Redesigning a nanobody against a Rid family hydrolase

The target is a Rid family hydrolase from Streptomycetaceae, and the sequence used may be one domain of it. Rid proteins are best known for clearing reactive enamine and imine intermediates. The binder is a nanobody of 121 residues, numbered sequentially along the chain rather than by an antibody scheme. Structures and outcomes here are computed: each result is a predicted shift in binding that nobody has measured, and whether any of these designs really binds is unknown.

Target sequence: MTDITRIDPAELHPTSGYAHITVVEAGRTAHLAGQCPLDADEKLVGAGDLDAQIDQVVANALTALAAIGIGPERVVRSVVYVVGDRSEVLAGAWHRLAASPLAPALTTASTLLGVAALGYTGQLVEIDLTAALPG

Starting design: QVQLQESGGGLVQPGGSLRLSCAASGRDFSNDFMSWFRQAPGKEREFVAVATSEGGLTFYADSVQGRFTVSRDDAKNTVYLQMNSLKPEDTAVYYCAILALYKRKGARWYWGQGTQVTVSA

The two are predicted to dock like this:
């Protein structure tokens, strides 16, 4: 039984693994705080190292999802923030996330943004996830 | 000092099955995420499956959902991947990967050397 539907209208461009539209049946929704590349003491992991920061964000996102009893396949909306103004840097971040255990979260309606800065000193990446809890 | 060793790869017919094992040493892995990745020729490495704990939540890539099962035996520091209903597109080098959760030092990935799985008629 599927309570999450992905829709990619033929009139829109082909996607790179994400969906144009995710439709969710009525039910409980989990809104995760933006997951940052911090350890349990709020210290940045991987200063100056985007890939290390992505790996920590993946770990934190999966930990948050597991705490509410779900996997990343329950994610219905993803927003990825990367510090930078170059598309290849953003594409690299997307590809690393899509090759990680968080990959199912990136098959949904998704946004990839370059930003000038994020909230923690030295932070290069953040992911904002919304998930649908099973009924 | 963390070491991961995969085994169980090989050549198999479409529709067949294989079971991969990954023996890990060098720390207490009971709180770590144990996972499998794969890399097909000319493609990027991709996530396959993860077990968050022994008997806990498991997650799978869409392409293997329902066909592959990840499990772990923490007493032996071993993670397994049971691969059923294998297809030619499952052909890849399969890597064991452990996401070590250091509460105060952050997460660290450890990777095995990989084991080849080839699915062909």
């Amino acid at each position: 039984m599927t309570d999450i539907t992905r829709i990619d209208p033929a009139e829109l461009h082909p996607t790179s693994g994400y969906a144009h539209i995710t439709v969710v049946e009525a039910g409980r929704t989990a809104h995760l705080a933006g997951q940052c590349p911090l350890d349990a003491d709020e210290k940045l992991v991987g200063a100056g190292d985007l890939d290390a920061q992505i790996d920590q964000v993946v770990a934190n996102a999966l930990t948050a999802l597991a705490a509410i009893g779900i996997g990343p396949e329950r994610v219905v909306r993803s927003v990825v923030y990367v510090v930078g103004d170059r598309s290849e840097v953003l594409a690299g971040a997307w590809h690393r996330l899509a090759a990680s255990p968080l990959a199912p979260a990136l098959t949904t309606a998704s946004t990839l943004l370059g930003v000038a800065a994020l909230g923690y000193t030295g932070q290069l990446v953040e992911i904002d996830l919304t998930a649908a809890l099973p009924g | 000092q963390v070491q991961l060793q995969e085994s169980g790869g090989g050549l198999v017919q479409p529709g067949g099955s294989l079971r991969l094992s990954c023996a890990a040493s060098g720390r207490d892995f009971s709180n770590d995420f144990m996972s499998w990745f794969r890399q097909a020729p000319g493609k990027e490495r991709e996530f396959v499956a993860v077990a968050t704990s022994e008997g806990g939540l498991t997650f799978y890539a869409d392409s293997v959902q329902g066909r592959f099962t990840v499990s772990r035996d923490d007493a032996k520091n071993t993670v397994y991947l049971q691969m059923n209903s294998l297809k030619p597109e499952d052909t890849a080098v399969y890597y064991c990967a452990i996401l070590a959760l250091y509460k105060r030092k952050g997460a660290r990935w450890y990777w095995g050397q990989g084991t080849q799985v080839t699915v062909s008629a």

In the modelled starting complex, the nanobody sat on a largely greasy surface edged with acidic groups. From CDR1, F33 lay against target L62. From CDR2, L57 reached A66, G69 and I70, while F59 covered L62, G71 and P72. Framework residues contributed too: F37 met P101, E44 rested on H95, and F47 touched S100 and P101 and shared a backbone-to-backbone hydrogen bond with A99. In CDR3, L99 sat on A59, W109 covered D55 and P101, R104 formed a salt bridge with D41, and the backbones of K103 and A107 hydrogen-bonded to A40 and Q56. Each candidate below changed one or more binder residues in the working design, the best version so far.

1. The first candidate carried a single mutation, T52V in CDR2. Bottom line on T52V: improved predicted binding, so it was carried forward. T52 had made no steady contact with the target. V52 came into light contact with target A66, and A107 in CDR3 now rested on Q56 as well. Valine has no hydroxyl group to bury, which probably suits a position facing an alanine.

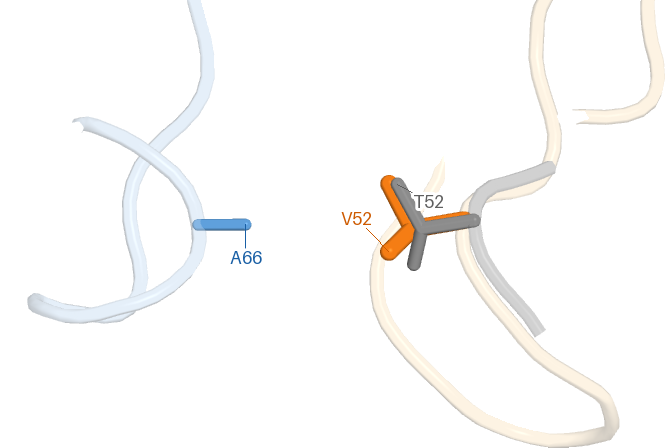
Close-up of T52V beside target residue A66, with the old side chain in gray, the new one in orange and the target's residues in blue. Throughout, dashed lines are the polar contacts of just the one model drawn; the text follows the consensus of the predictions, so the two can differ.

2. The next candidate combined L57H in CDR2 with L101R and W109Y in CDR3. With L57H + L101R + W109Y introduced, the predicted affinity of the binder for the target fell, and the working design stayed as it was. Before the change, L57 lay on I70, L101 grazed A59 and T63, and W109 covered D55 and P101. The model gave no reliable placement for the new side chains, so the contacts cannot explain the drop or say which mutation caused it.

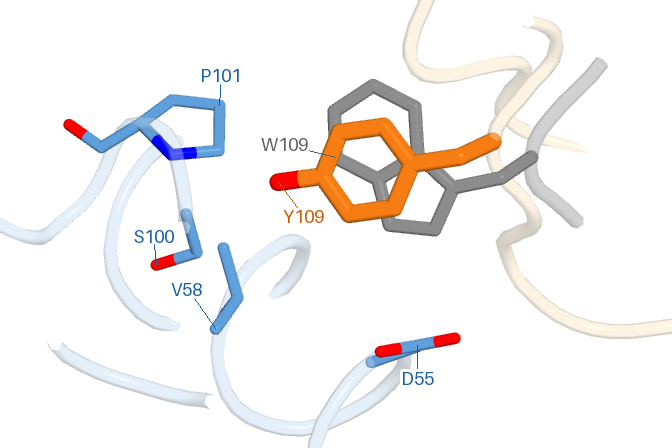
Close-up of W109Y, with target residues D55, V58, S100 and P101.

3. Two of those mutations returned in S35G + L57H + W109Y, this time beside a CDR1 change. In terms of binding the target, the trio presumably made the binder far superior to the running best, and all three were kept. H57 still rested on I70, as L57 had, but its side chain also hydrogen-bonded to the backbone of G71 and to E73. Y109 held the same neighbors as W109, D55 and P101. Residue 35 made no steady contact before or after. The likeliest reason is that histidine could serve both the greasy and the polar neighbors, though the three mutations were never separated.

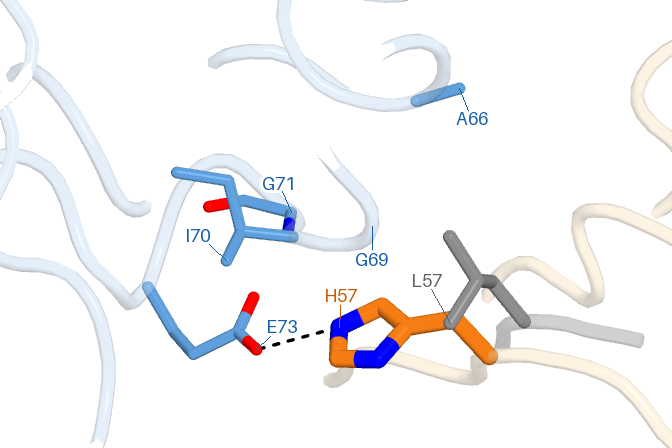
Close-up of L57H, with target residues A66, G69, I70, G71 and E73.

4. The next candidate changed three contact residues: H57A, F59L and Y109L. Introducing H57A + F59L + Y109L led to much looser predicted binding, and it was dropped. In the working design H57 held I70, G71 and E73, F59 covered L62, P72 and P101, and Y109 sat on D55 and P101. The variant had no dependable pose. Alanine cannot make histidine's side-chain hydrogen bonds and leucine has no aromatic ring, so losses at several points are plausible, but they cannot be apportioned.

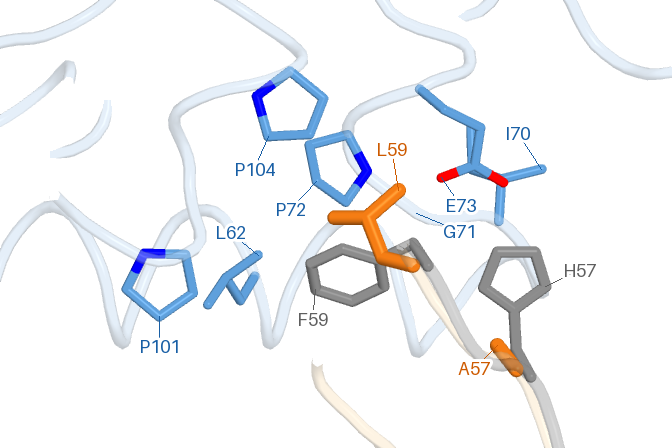
Close-up of H57A and F59L, the variant laid onto the earlier design's pose, with target residues L62, I70, G71, P72, E73, P101 and P104.

5. Two CDR3 leucines changed together in L99A + L101M. When this pair was applied, contact with the target was predicted to weaken severely, so neither mutation was kept. L99 had been resting on A59, and L101 had brushed A59 and T63. No trustworthy arrangement emerged for the replacements. Alanine is much smaller than leucine, so a poorly filled space near A59 is one possible reason, but methionine at 101 may have contributed.

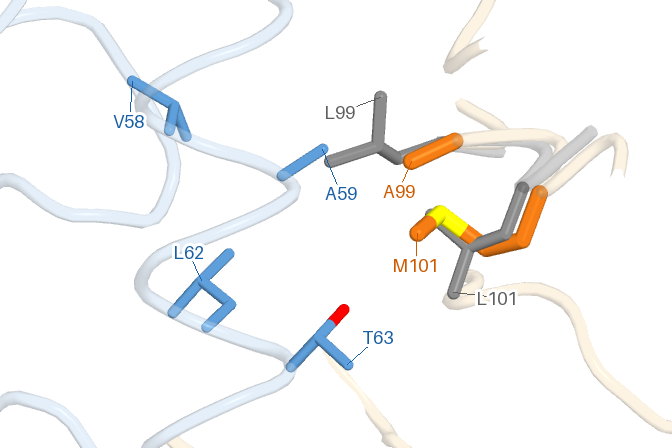
Close-up of L99A and L101M, with target residues V58, A59, L62 and T63.

6. One mutation, Y109R, tested a positive charge in CDR3. Bottom line on Y109R: far poorer predicted binding, with the working design unchanged. Y109 had lain on D55 and P101. R109 did form a salt bridge with D55 and touched S100, but it gave up P101 and came close to the target's own positive R96. Elsewhere, F59 lost L62, while F37, F47 and A107 picked up A99, A103 and Q56. Repulsion from R96 probably offset much of what the salt bridge offered.

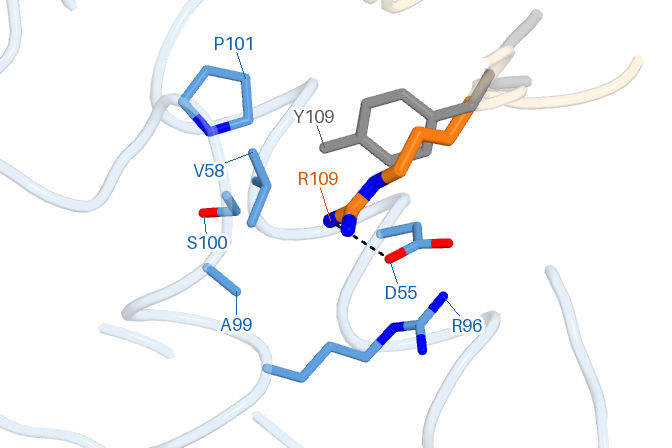
Close-up of Y109R, with target residues D55, V58, R96, A99, S100 and P101.

7. Histidine entered at two positions in F59H + K103H. With both introduced, the predicted affinity of the binder for the target fell sharply, and the pair was set aside. F59 had covered L62, P72 and P101, while K103 had rested on A40 and shared a backbone-to-backbone hydrogen bond with it. The new contacts could not be modelled with confidence. Histidine is more polar than phenylalanine, a likely drawback on so greasy a patch, though K103H was not tested separately.

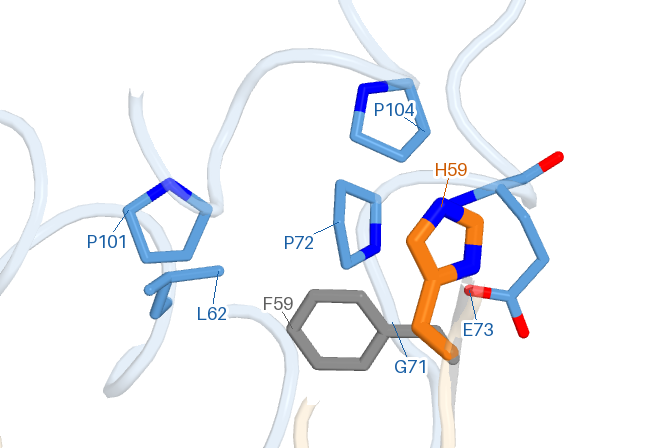
Close-up of F59H, the variant laid onto the earlier design's pose, with target residues L62, G71, P72, E73, P101 and P104.

8. The next candidate paired F33T in CDR1 with F59Y in CDR2. In terms of binding the target, F33T + F59Y presumably made the binder far inferior to the running best, and it went no further. Y59 kept P72 and P101, added E73 and P104, and hydrogen-bonded through its side chain to the backbone of P101. But L62, previously covered by both phenylalanines, lost both, and T33 held nothing steadily. R104 also lost its salt bridge with D41. Uncovering greasy L62 probably cost more than the new hydrogen bond returned.

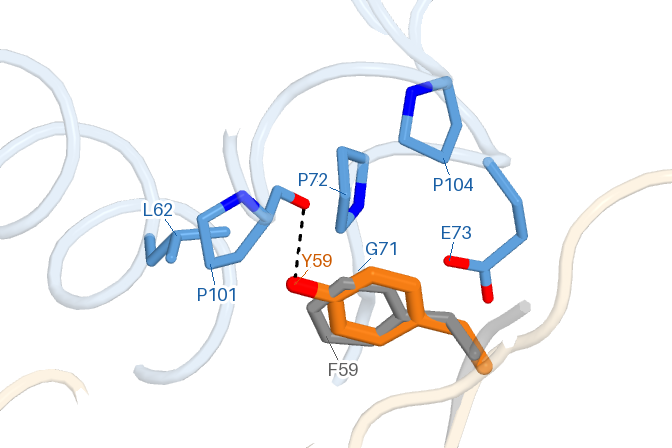
Close-up of F59Y, with target residues L62, G71, P72, E73, P101 and P104.

9. Three mutations came together in D28T + H57P + K103R. Introducing them gave much looser predicted binding, and the working design stood. H57's contact with I70 and its hydrogen bonds to G71 and E73 disappeared, leaving P57 only a faint touch on A66. R103 merely grazed D39, and residue 28 had no steady contact either way. F59 moved onto I70 and G71 but left L62 and P101. Proline's side chain cannot hydrogen-bond, which probably accounts for part of the loss.

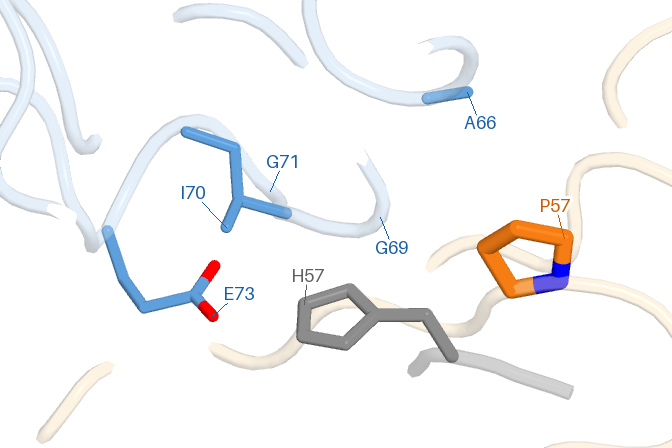
Close-up of H57P, with target residues A66, G69, I70, G71 and E73.

10. F59Y appeared again, now beside L101F in CDR3. When F59Y + L101F was applied, contact with the target was predicted to weaken severely, and neither mutation was adopted. F59 had covered L62, P72 and P101, and L101 had only skimmed A59 and T63. The modelled interface was too uncertain to show what replaced those contacts, so the cause stays open.

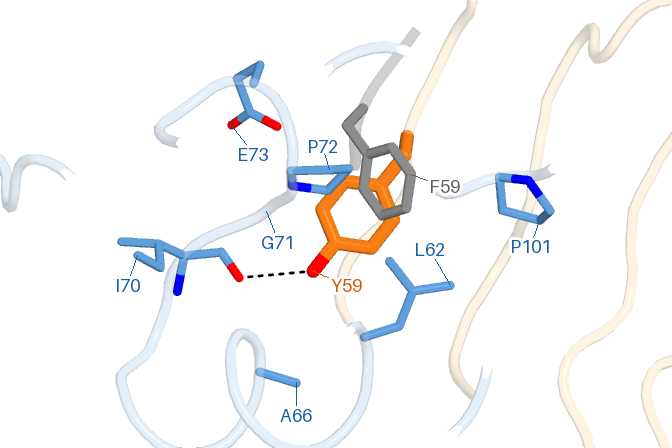
Close-up of F59Y, with target residues L62, A66, I70, G71, P72, E73 and P101.

11. The next candidate joined F59L to G106R in CDR3. Bottom line on F59L + G106R: far poorer predicted binding, and no change to the working design. F59 had its usual partners, L62, P72 and P101, while G106 sat close to D39, V45 and Q56 with only slight contact. The variant's pose was unreliable. Arginine is far bulkier than glycine and may not have fitted there, but the loss of the ring at 59 is an equally open explanation.

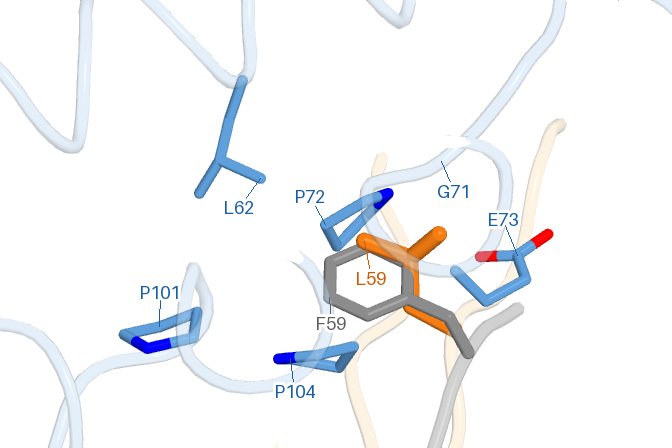
Close-up of F59L, with target residues L62, G71, P72, E73, P101 and P104.

12. A single CDR1 mutation, F33I, followed. With F33I introduced, the predicted affinity of the binder for the target fell sharply, and F33 was retained. Here the contacts explain little: I33 still rested on L62, just as F33 had. H57 gained G71 and A107 gained Q56, while F47 lost S100 and K103 lost both its contact and its backbone hydrogen bond with A40. Isoleucine is greasy but not aromatic, so the missing ring may be what mattered.

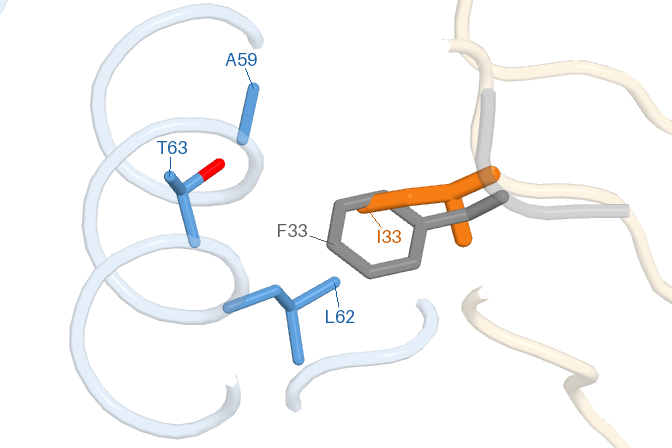
Close-up of F33I, with target residues A59, L62 and T63.

13. The next candidate paired V50G in CDR2 with L101R in CDR3. In terms of binding the target, V50G + L101R presumably made the binder superior to the running best, and both mutations were carried forward. V50 had rested on P101, and G50 touched nothing steadily, but F33 now reached P101 and V52 settled on L62 and A66. Where L101 had grazed A59 and T63, R101 lay on A59 and hydrogen-bonded through its side chain to A59's backbone, N60 and T63. Those polar links are the likeliest gain, although V50G was not separated from them. K103 again lost its contacts with A40, so that loss need not be harmful.

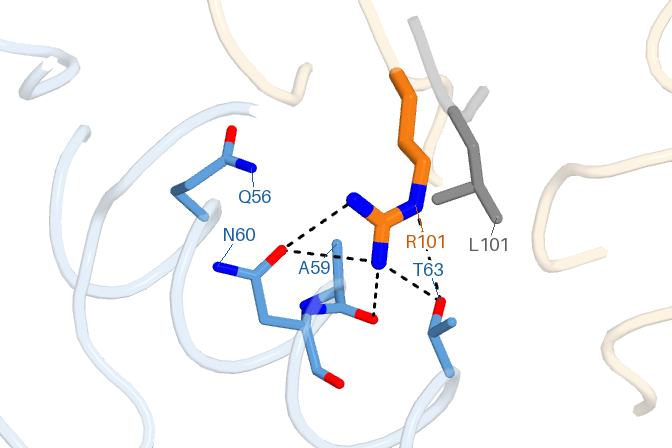
Close-up of L101R, with target residues Q56, A59, N60 and T63.

14. F59L came back with R104Y in CDR3. Introducing F59L + R104Y led to much looser predicted binding, and the pair was rejected. In the updated working design F59 covered L62, G71, P72 and P101, and R104 hydrogen-bonded to D39 through its backbone, not its side chain. The variant could not be placed convincingly, so the two changes cannot be told apart.

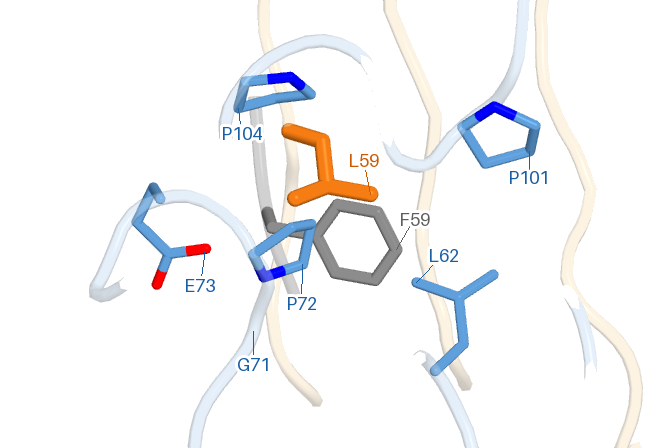
Close-up of F59L at the CDR2 position facing target residues L62, G71, P72, E73, P101 and P104.

15. F59L was next combined with Y109E. When F59L + Y109E was applied, contact with the target was predicted to weaken severely, and the working design remained in place. Y109 had been lying on D55 and P101. No clear pose was found, but glutamate carries the same negative charge as D55, so repulsion there is a reasonable suspicion alongside the change at 59.

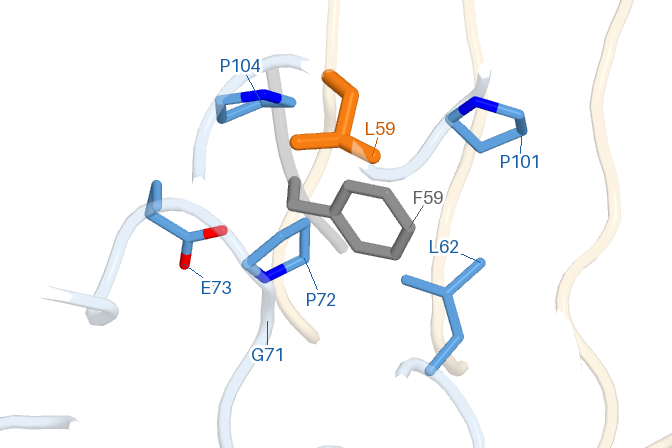
Close-up of F59L, from the candidate that also carried Y109E, with target residues L62, G71, P72, E73, P101 and P104.

16. Three positions changed in F33L + L99G + G106R. Bottom line on this trio: far poorer predicted binding, and none of it was kept. F33 had rested on L62 and P101, L99 on V58 and A59, and G106 lightly on V45 and Q56. What became of those contacts could not be modelled reliably. Glycine has no side chain to cover V58 and A59, a probable weakness, though not an isolated one.

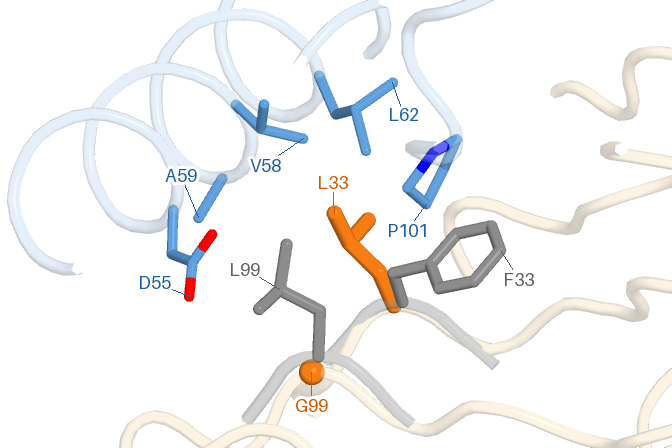
Close-up of F33L and L99G, the variant laid onto the earlier design's pose, with target residues D55, V58, A59, L62 and P101.

17. The next candidate was F59M + L99V + G106V. With these introduced, the predicted affinity of the binder for the target fell sharply, and the working design held. The whole binder shifted on the surface. M59 left L62, G71, P72 and P101 for L65, A66 and I70. V99 kept V58 and A59 and added P101, while V106 lost its slight contacts. F33 and F47 both came away from P101. Methionine is greasy but lacks an aromatic ring, which may be why it did not hold F59's place.

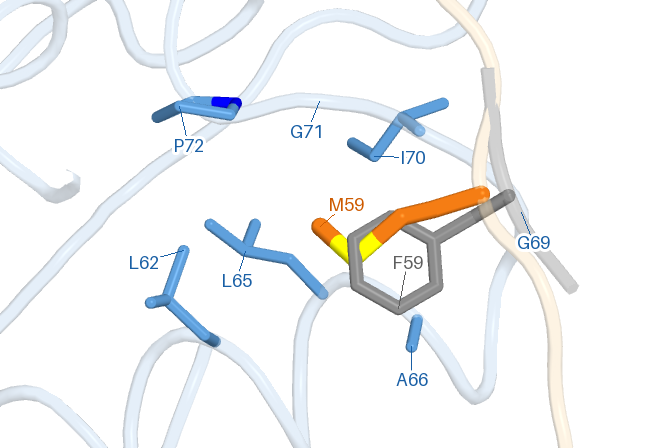
Close-up of F59M, the old binder laid onto the new pose, with target residues L62, L65, A66, G69, I70, G71 and P72.

18. The last candidate combined H57A with R108P. In terms of binding the target, H57A + R108P presumably made the binder far inferior to the running best, so neither was accepted. H57 had touched G69, I70 and E73 and hydrogen-bonded to E73 and the backbone of G71. R108 had no steady contact. The new pose was not dependable, but alanine cannot replace histidine's side-chain hydrogen bonds. R108P may also have contributed.

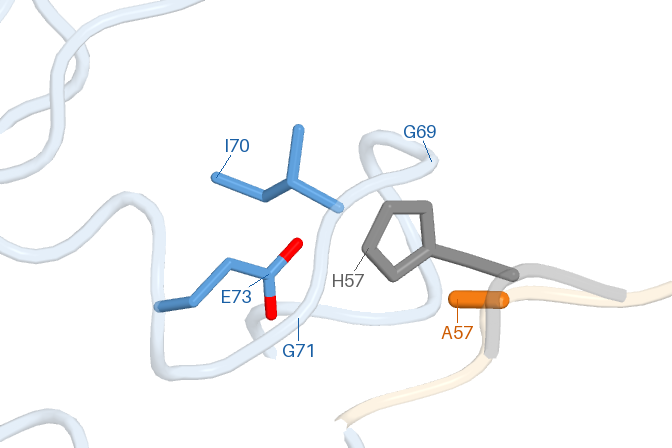
Close-up of H57A, with target residues G69, I70, G71 and E73.

The overall best was therefore the design from the thirteenth candidate, carrying S35G, V50G, T52V, L57H, L101R and W109Y. It was predicted to bind far better than the start.

Final design: QVQLQESGGGLVQPGGSLRLSCAASGRDFSNDFMGWFRQAPGKEREFVAGAVSEGGHTFYADSVQGRFTVSRDDAKNTVYLQMNSLKPEDTAVYYCAILARYKRKGARYYWGQGTQVTVSA

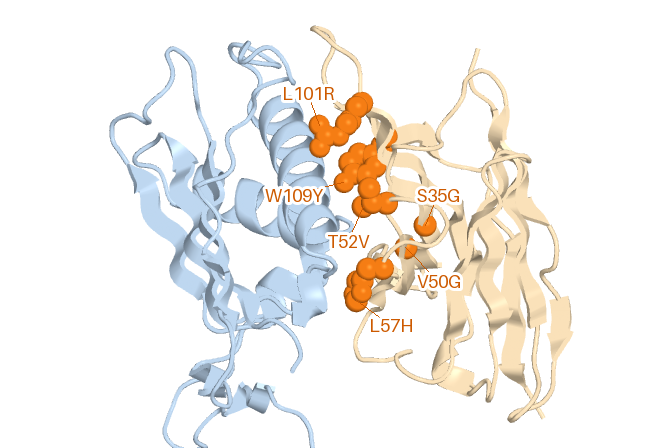
The whole final complex, with the target in pale blue, the binder in pale orange, and the side chains that differ from the start shown as orange spheres.

What does this target want from a binder? The predictions favor aromatic rings over its greasy center. F33, covering L62 and P101, has the clearest support, because F33I failed alone even with L62 still in contact. At 59, leucine, methionine, histidine and tyrosine all came out far worse, but always with other mutations, so the case for phenylalanine is strong rather than isolated. A small greasy side chain suits position 52, beside L62 and A66.

Around that center, the predictions favor side chains that can also hydrogen-bond. Histidine at 57 suits I70, G71 and E73, and both alanine and proline there appeared in much weaker candidates. Arginine at 101 suits A59, N60 and T63, but its context matters: it appeared in one losing combination before it appeared in a winning one. At 109, tyrosine suits D55 and P101. Arginine there failed alone, so a salt bridge with D55 is not enough when R96 is nearby.

More tentatively, leucine at 99 and glycine at 106 seem worth keeping, since every candidate that changed them lost ground in company with other mutations. The predictions advise against trading the central aromatics for smaller or more polar groups, and against judging a mutation by a single new bond without checking what the rest of the interface gives up.